# Minibinder design against hydroxyacylglutathione hydrolase

Target, hydroxyacylglutathione hydrolase: MSVKIVQFPCLQDNYGFLVRDEQSGAVAAIDAPDPHVILAQLTALGWTLSCVLTTHWHADHAGGNALLRDATGARIFGPREIARHSPLDVPVDDADEIMLGATRIQVLNTGGHTLEHVSYYLPSEDVVFVGDTLFALGCGRVFEGTFPQMWESLCRLMALPDRTDVYCAHEYTQANARFASRWAGAPHIERRFAEVAELRRRGVPTVPTQIGIEKATNPFLRVAELFPDMAPAAAFEKLRTAKDHFTG

Starting binder: MYERDFSKELEKFFDRAIKFFERLYKVLQKYYSPKEARRIFRELLAKFLLLLAEFVKFFDDEDGDDFKKLTDKFAVRLYKLYQRFRKDDKQ

All structures and changes in binding described here were computed, not measured.

## Mutant 1

The pair p.Leu45Tyr + p.Ala53Gly was predicted to weaken binding relative to the starting binder. Tyr45 rested against target Thr43 just as leucine had, so the ring found no new partner. Ala53 had grazed target Asp34, His36 and Val37, whereas glycine grazed only His36. Glycine's flexibility may also have unsettled the binder's second helix. The starting binder remained the incumbent.

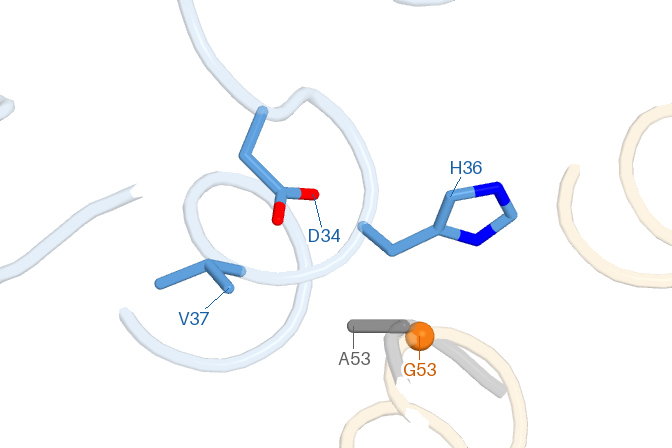
Binder p.Ala53Gly near target Asp34, His36 and Val37, with the old side chain gray, the new residue orange and the target's residues blue. In every panel, a dashed line is a polar contact in that particular model; the text counts only contacts that most of the models share.

## Mutant 2

Predicted binding strengthened with p.Val56Asp + p.Gln83Met. Where Val56 had simply leaned on target His36, the aspartate formed a hydrogen bond to it. In the third helix, the flexible, nonpolar Met83 settled against target Thr48, which glutamine had hardly reached. Binder Leu52 also met His36 and binder Tyr79 bonded to the backbone of target Trp47, although binder Arg86 lost its hydrogen bond to Thr48. Either replacement could have supplied the gain, and both entered the new incumbent.

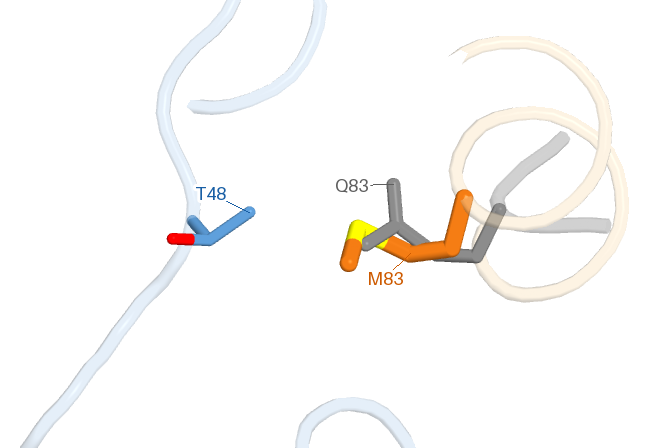
Binder p.Gln83Met beside target Thr48.

## Mutant 3

Combining p.Leu49Arg + p.Tyr82Phe weakened predicted binding. Arg49 kept leucine's contacts with target Leu39 and Ala40 and added a hydrogen bond to Thr43, but brought a charge onto a largely nonpolar patch. Phe82, lacking the hydroxyl, gave up hydrogen bonds to the target backbone at Gly46 and Trp47. Neighboring contacts with target His36 and Leu67 also disappeared. Either replacement might have been responsible, and neither was kept.

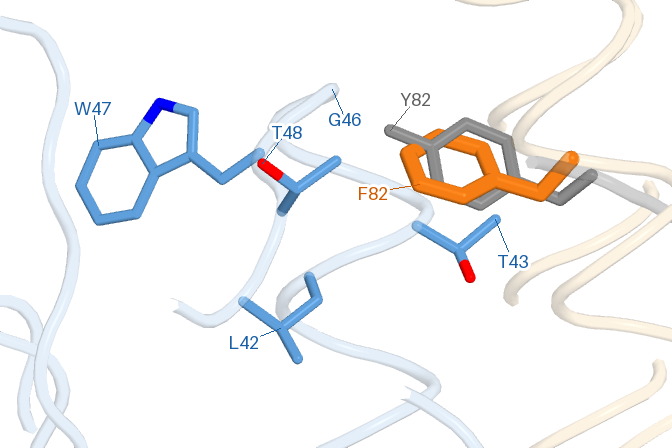
Binder p.Tyr82Phe among target Leu42, Thr43, Gly46, Trp47 and Thr48.

## Mutant 4

With p.Leu49Lys + p.Leu50Gln, binding was predicted to weaken sharply, and the binder could not be placed reliably. In the incumbent, these leucines covered target Val37, Leu39 and Ala40. Exchanging both for polar side chains probably removed much of the hydrophobic center of the interface. The mutant was discarded.

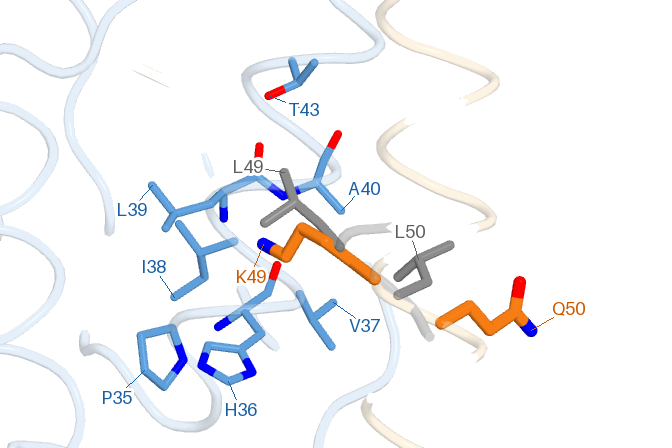
Binder p.Leu49Lys + p.Leu50Gln laid onto the earlier design's pose, beside target Pro35 through Ala40 and Thr43.

## Mutant 5

The triple p.Ala46Tyr + p.Leu50Met + p.Asp72Ile also brought a large predicted loss of binding, with no trustworthy pose. Binder Ala46 had fitted against target Ala40, Thr43 and Ala44, where a tyrosine may have been too bulky. Leu50 had covered target Val37 and Ala40, and Asp72 had made a hydrogen bond to target His36 that isoleucine could not offer. The incumbent stood.

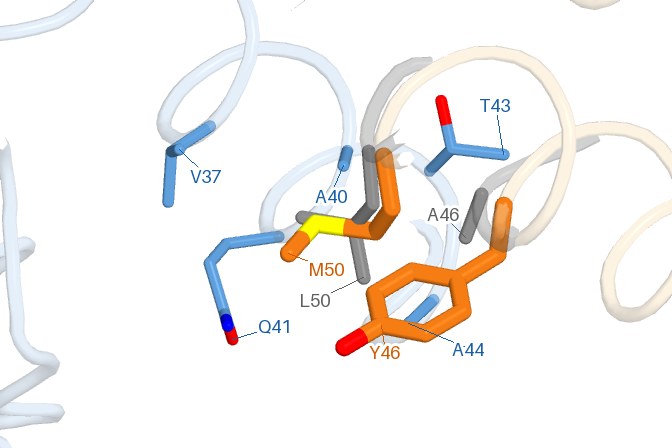
Binder p.Ala46Tyr + p.Leu50Met with target Val37, Ala40, Gln41, Thr43 and Ala44.

## Mutant 6

For p.Ala46Gly + p.Lys80Met + p.Arg86Tyr, predicted binding was far weaker. Without the alanine methyl, Gly46 only brushed target Ala40 and Thr43. Met80 still touched target Ala71 but forfeited lysine's salt bridge and backbone hydrogen bond to Asp70. Tyr86 lay against target Gly46 and Thr48 without arginine's hydrogen bond to the Gly46 backbone. These losses may have added up, and all three replacements were dropped.

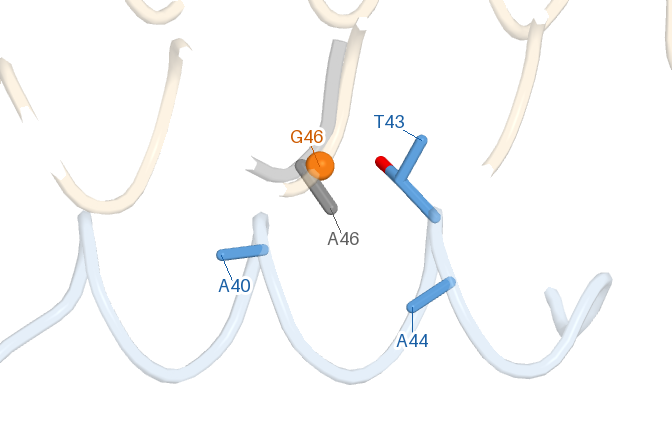
Binder p.Ala46Gly facing target Ala40, Thr43 and Ala44.

## Mutant 7

The replacements p.Ala75His + p.Tyr79Gln were predicted to weaken binding greatly. His75 touched target His36, as alanine had. Tyr79 had spanned target Leu39, Leu42, Ala71 and Thr72, but glutamine reached only Leu39 and Ala71, and traded the hydrogen bond to the Trp47 backbone for one to Thr43. Packing by the binder's second helix thinned too. A smaller, polar side chain probably filled this hydrophobic pocket poorly. The incumbent was retained.

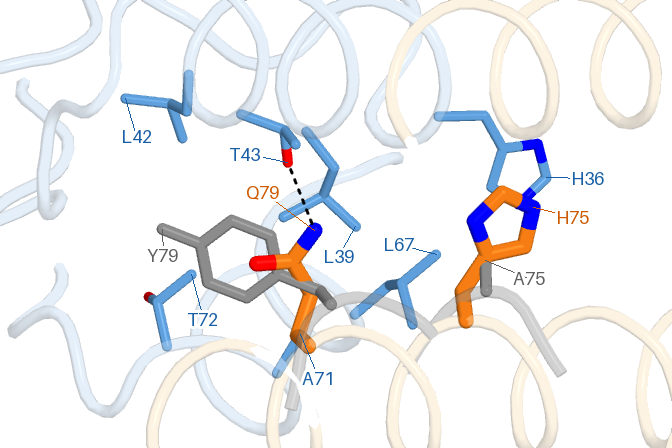
Binder p.Ala75His + p.Tyr79Gln with target His36, Leu39, Leu42, Thr43, Leu67, Ala71 and Thr72.

## Mutant 8

Binding was predicted to weaken under p.Leu50Trp + p.Ala53Lys. Trp50 met the same target residues as leucine, Val37 and Ala40, while Lys53 reached Val37 and formed a salt bridge with target Asp34. However, binder Ala46 lost target Ala40, and binder Leu52 lost target His36. The added bulk may have shifted the helix, outweighing the new charge pair. Neither replacement went forward.

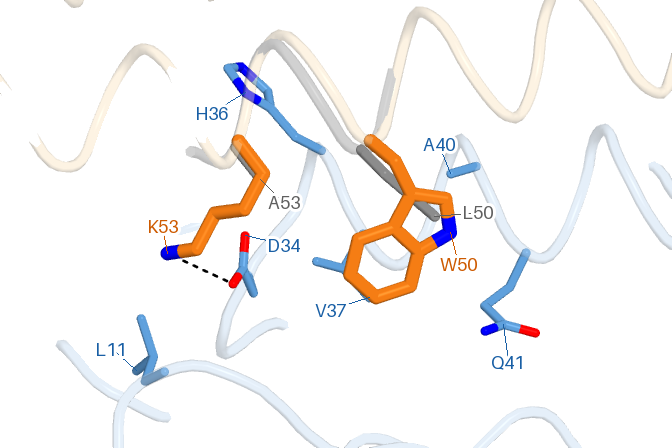
Binder p.Leu50Trp + p.Ala53Lys near target Asp34, His36, Val37, Ala40 and Gln41.

## Mutant 9

Predicted binding was essentially unchanged by p.Asp56His + p.Val76Ile. His56 lay against target His36 instead of hydrogen bonding to it. Ile76 kept valine's contacts with target Leu67 and Ala71 but not Asp70, and binder Lys80 lost its salt bridge to Asp70. Unless the replacements offset each other, neither of these polar interactions appeared essential. The incumbent stayed in place.

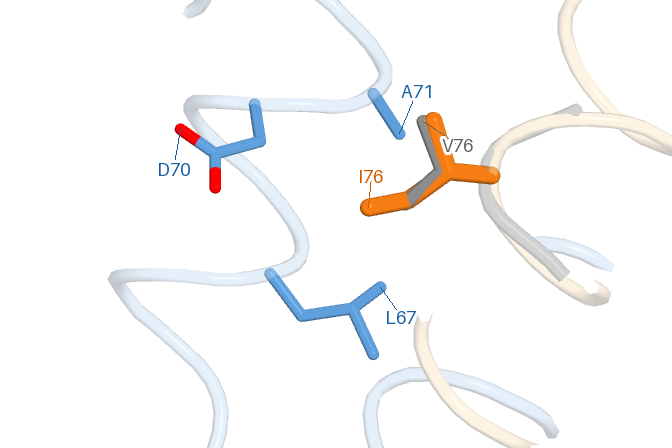
Binder p.Val76Ile beside target Leu67, Asp70 and Ala71.

## Mutant 10

The mutant carrying p.Leu50Met + p.Tyr79Met had weaker predicted binding and was set aside. Met50 preserved the contacts with target Val37 and Ala40. Met79, like glutamine before it, reached target Leu39 and Ala71 but missed Leu42, Thr72 and the Trp47 backbone. The binder's third helix also lost contacts with target His36, Leu67 and Asp70. This suggested that position 79 needed a ring's breadth as well as nonpolar character, though Met50 may have contributed.

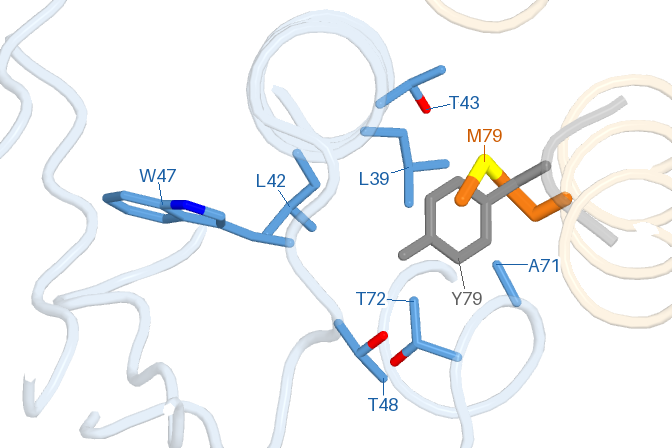
Binder p.Tyr79Met among target Leu39, Leu42, Thr43, Trp47, Ala71 and Thr72.

## Mutant 11

Together, p.Ala46Gly + p.Tyr82Arg were predicted to weaken binding. Arg82 reproduced tyrosine's contacts with target Thr43 and Gly46, along with its hydrogen bonds to the Gly46 and Trp47 backbone. The binder's Gly46 again scarcely reached target Ala40 and Thr43, and nearby binder Arg42 lost Thr43. The missing methyl was therefore the likelier cause, although it was not tested alone. The incumbent was unchanged.

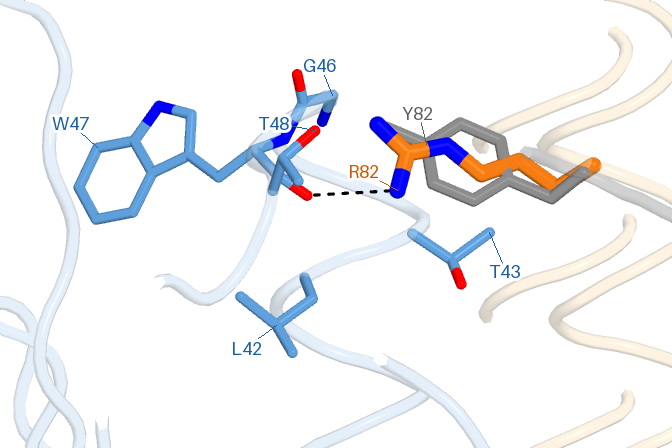
Binder p.Tyr82Arg with target Leu42, Thr43, Gly46, Trp47 and Thr48.

## Mutant 12

Pairing p.Ala53Gly + p.Ala75His gave weaker predicted binding. Gly53 again lost the light contacts with target Asp34 and Val37, and His75 gained no partner beyond target His36. Binder Leu49 shifted from target Leu39 toward Thr43, while binder Leu52 left His36. Both replacements had appeared in weaker mutants before, but never alone, so their effects could not be separated. Both alanines stayed.

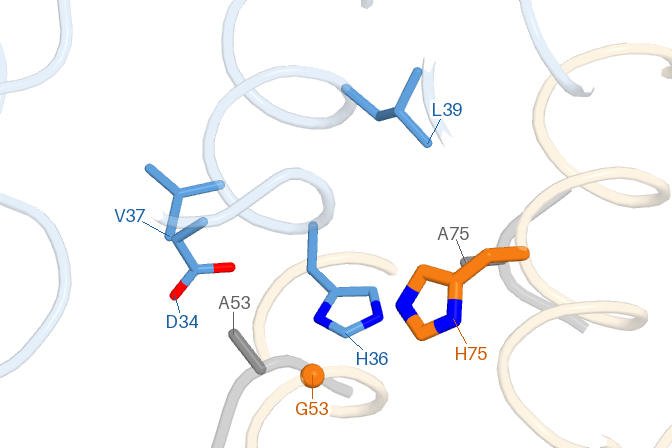
Binder p.Ala53Gly + p.Ala75His around target Asp34, His36, Val37 and Leu39.

## Mutant 13

The combination p.Ala53Ser + p.Tyr82Phe was predicted to strengthen binding. Serine's hydroxyl turned a glancing contact into a hydrogen bond with target Asp34, with far less bulk than lysine. Phe82 stayed against target Thr43 and Gly46 without tyrosine's backbone hydrogen bonds, and the salt bridge from binder Lys80 to target Asp70 lapsed. Since the gain came despite these losses, Ser53 was a plausible contributor, and Arg49 became the likelier liability in mutant 3. This design became the incumbent.

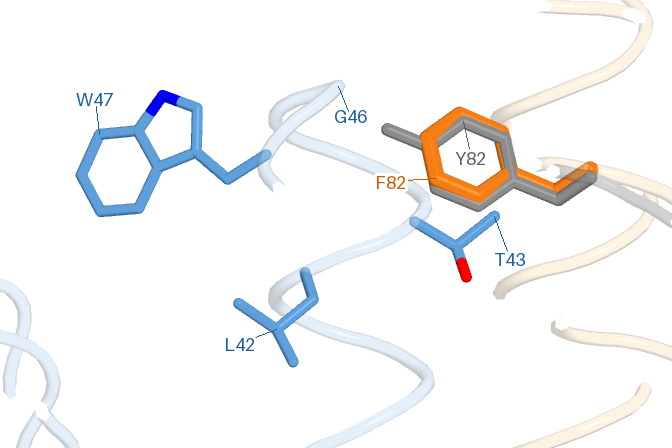
Binder p.Tyr82Phe beside target Leu42, Thr43, Gly46 and Trp47.

## Mutant 14

A steep fall in predicted binding followed p.Tyr79Leu + p.Arg86Tyr, and no dependable pose emerged. Leucine may have been too short to fill the pocket of target Leu39, Leu42, Ala71 and Thr72, echoing the other nonaromatic residues tried there. Arg86 had bonded to the backbone of target Gly46, a link that tyrosine had failed to keep in mutant 6. Both replacements were rejected.

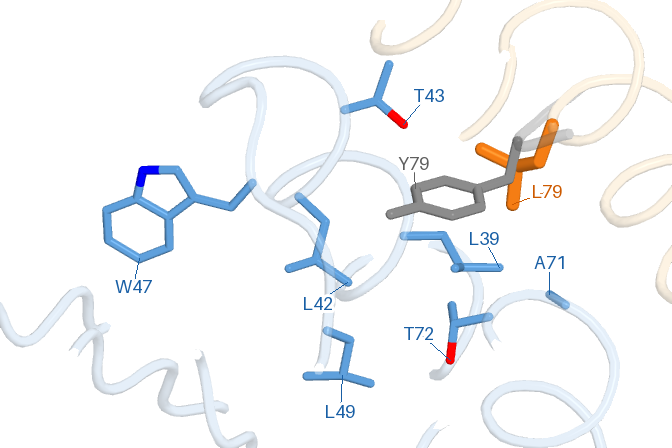
Binder p.Tyr79Leu among target Leu39, Leu42, Thr43, Trp47, Ala71 and Thr72.

## Mutant 15

With p.Arg42Gln + p.Leu50Glu + p.Asp72Pro, binding was predicted to be much weaker, and the binder's placement was uncertain. Binder Arg42 had touched target Thr43 and bonded to the Ala44 backbone. Glu50 introduced a charge where leucine had covered target Val37 and Ala40. Proline replaced an aspartate bonded to target His36 and could have distorted the third helix. Any of these might have been costly, and the incumbent held.

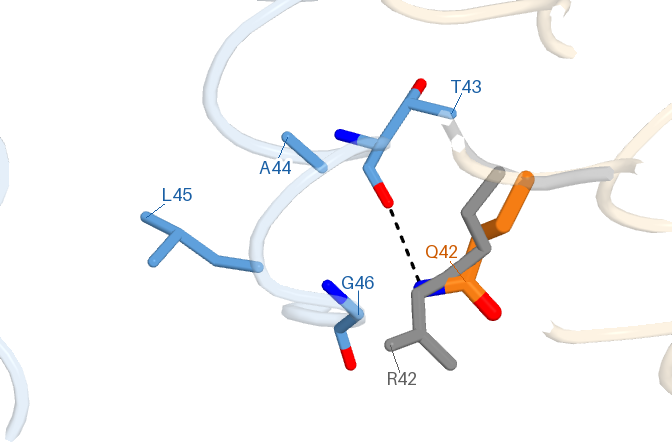
Binder p.Arg42Gln near target Thr43, Ala44, Leu45 and Gly46.

## Mutant 16

The set p.Leu49Phe + p.Asp72Tyr + p.Tyr79Phe strengthened predicted binding. Phe49 kept target Leu39 and Ala40 and extended to Thr43. Tyr72 gave up aspartate's bond to target His36, but lay across Ala66, Leu67 and Asp70, hydrogen bonding to Asp70 and the Ala66 backbone. Binder Ala75 moved from His36 to Leu67. Phe79 retained target Leu39, Leu42, Ala71 and Thr72 without the bond to Trp47, suggesting that the ring mattered more than the hydroxyl. All three were carried forward, their separate contributions unknown.

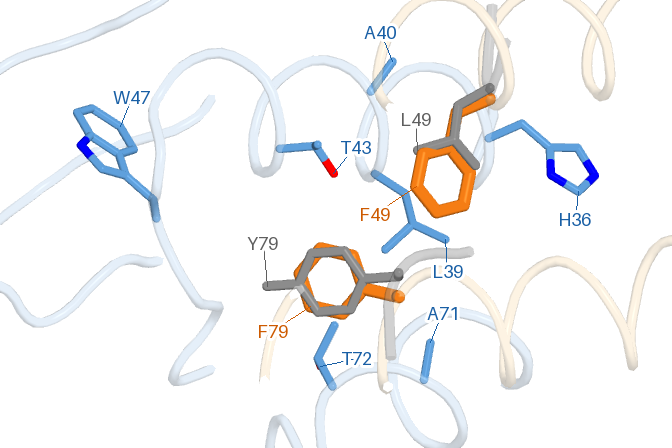
Binder p.Leu49Phe + p.Tyr79Phe with target His36, Leu39, Ala40, Thr43, Trp47, Ala71 and Thr72.

## The resulting design

Mutant 16 was the best design overall, with a confidently modelled interface and far stronger predicted binding than the starting binder. It carried p.Leu49Phe + p.Ala53Ser + p.Val56Asp + p.Asp72Tyr + p.Tyr79Phe + p.Tyr82Phe + p.Gln83Met.

Final binder: MYERDFSKELEKFFDRAIKFFERLYKVLQKYYSPKEARRIFRELLAKFFLLLSEFDKFFDDEDGDDFKKLTYKFAVRLFKLFMRFRKDDKQ

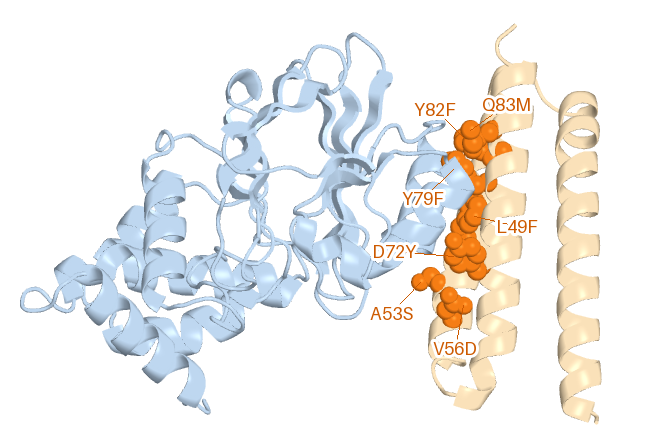
The whole final complex, with the target pale blue, the binder pale orange and side chains that differ from the start as orange spheres.

## What the predictions favored

Because every mutant combined replacements, preferences at single positions remained inferences. The predictions favored a nonpolar center: on the binder's second helix, a small alanine at 46 against target Ala40, Thr43 and Ala44, phenylalanine at 49 over Leu39, Ala40 and Thr43, and leucine at 50 over Val37 and Ala40. On the third helix, they favored an aromatic ring at 79 between target Leu39, Leu42, Ala71 and Thr72, and tyrosine at 72 against Ala66, Leu67 and Asp70.

Around that center, they favored short polar side chains, with binder Ser53 bonded to target Asp34 and binder Asp56 to target His36, though histidine at 56 appeared tolerable. At the target's Gly46 to Thr48 loop, the preferred binder residues were Phe82 and Met83 for packing and Arg86 for a backbone hydrogen bond.

The binder changes to avoid, on these predictions, were glycine at 46 or 53, bulk at 46, 53 or 75, positive charge at 49, a nonaromatic residue at 79, tyrosine at 86, and every alternative tried for Leu50. An added salt bridge or hydrogen bond did not rescue mutants whose packing had thinned.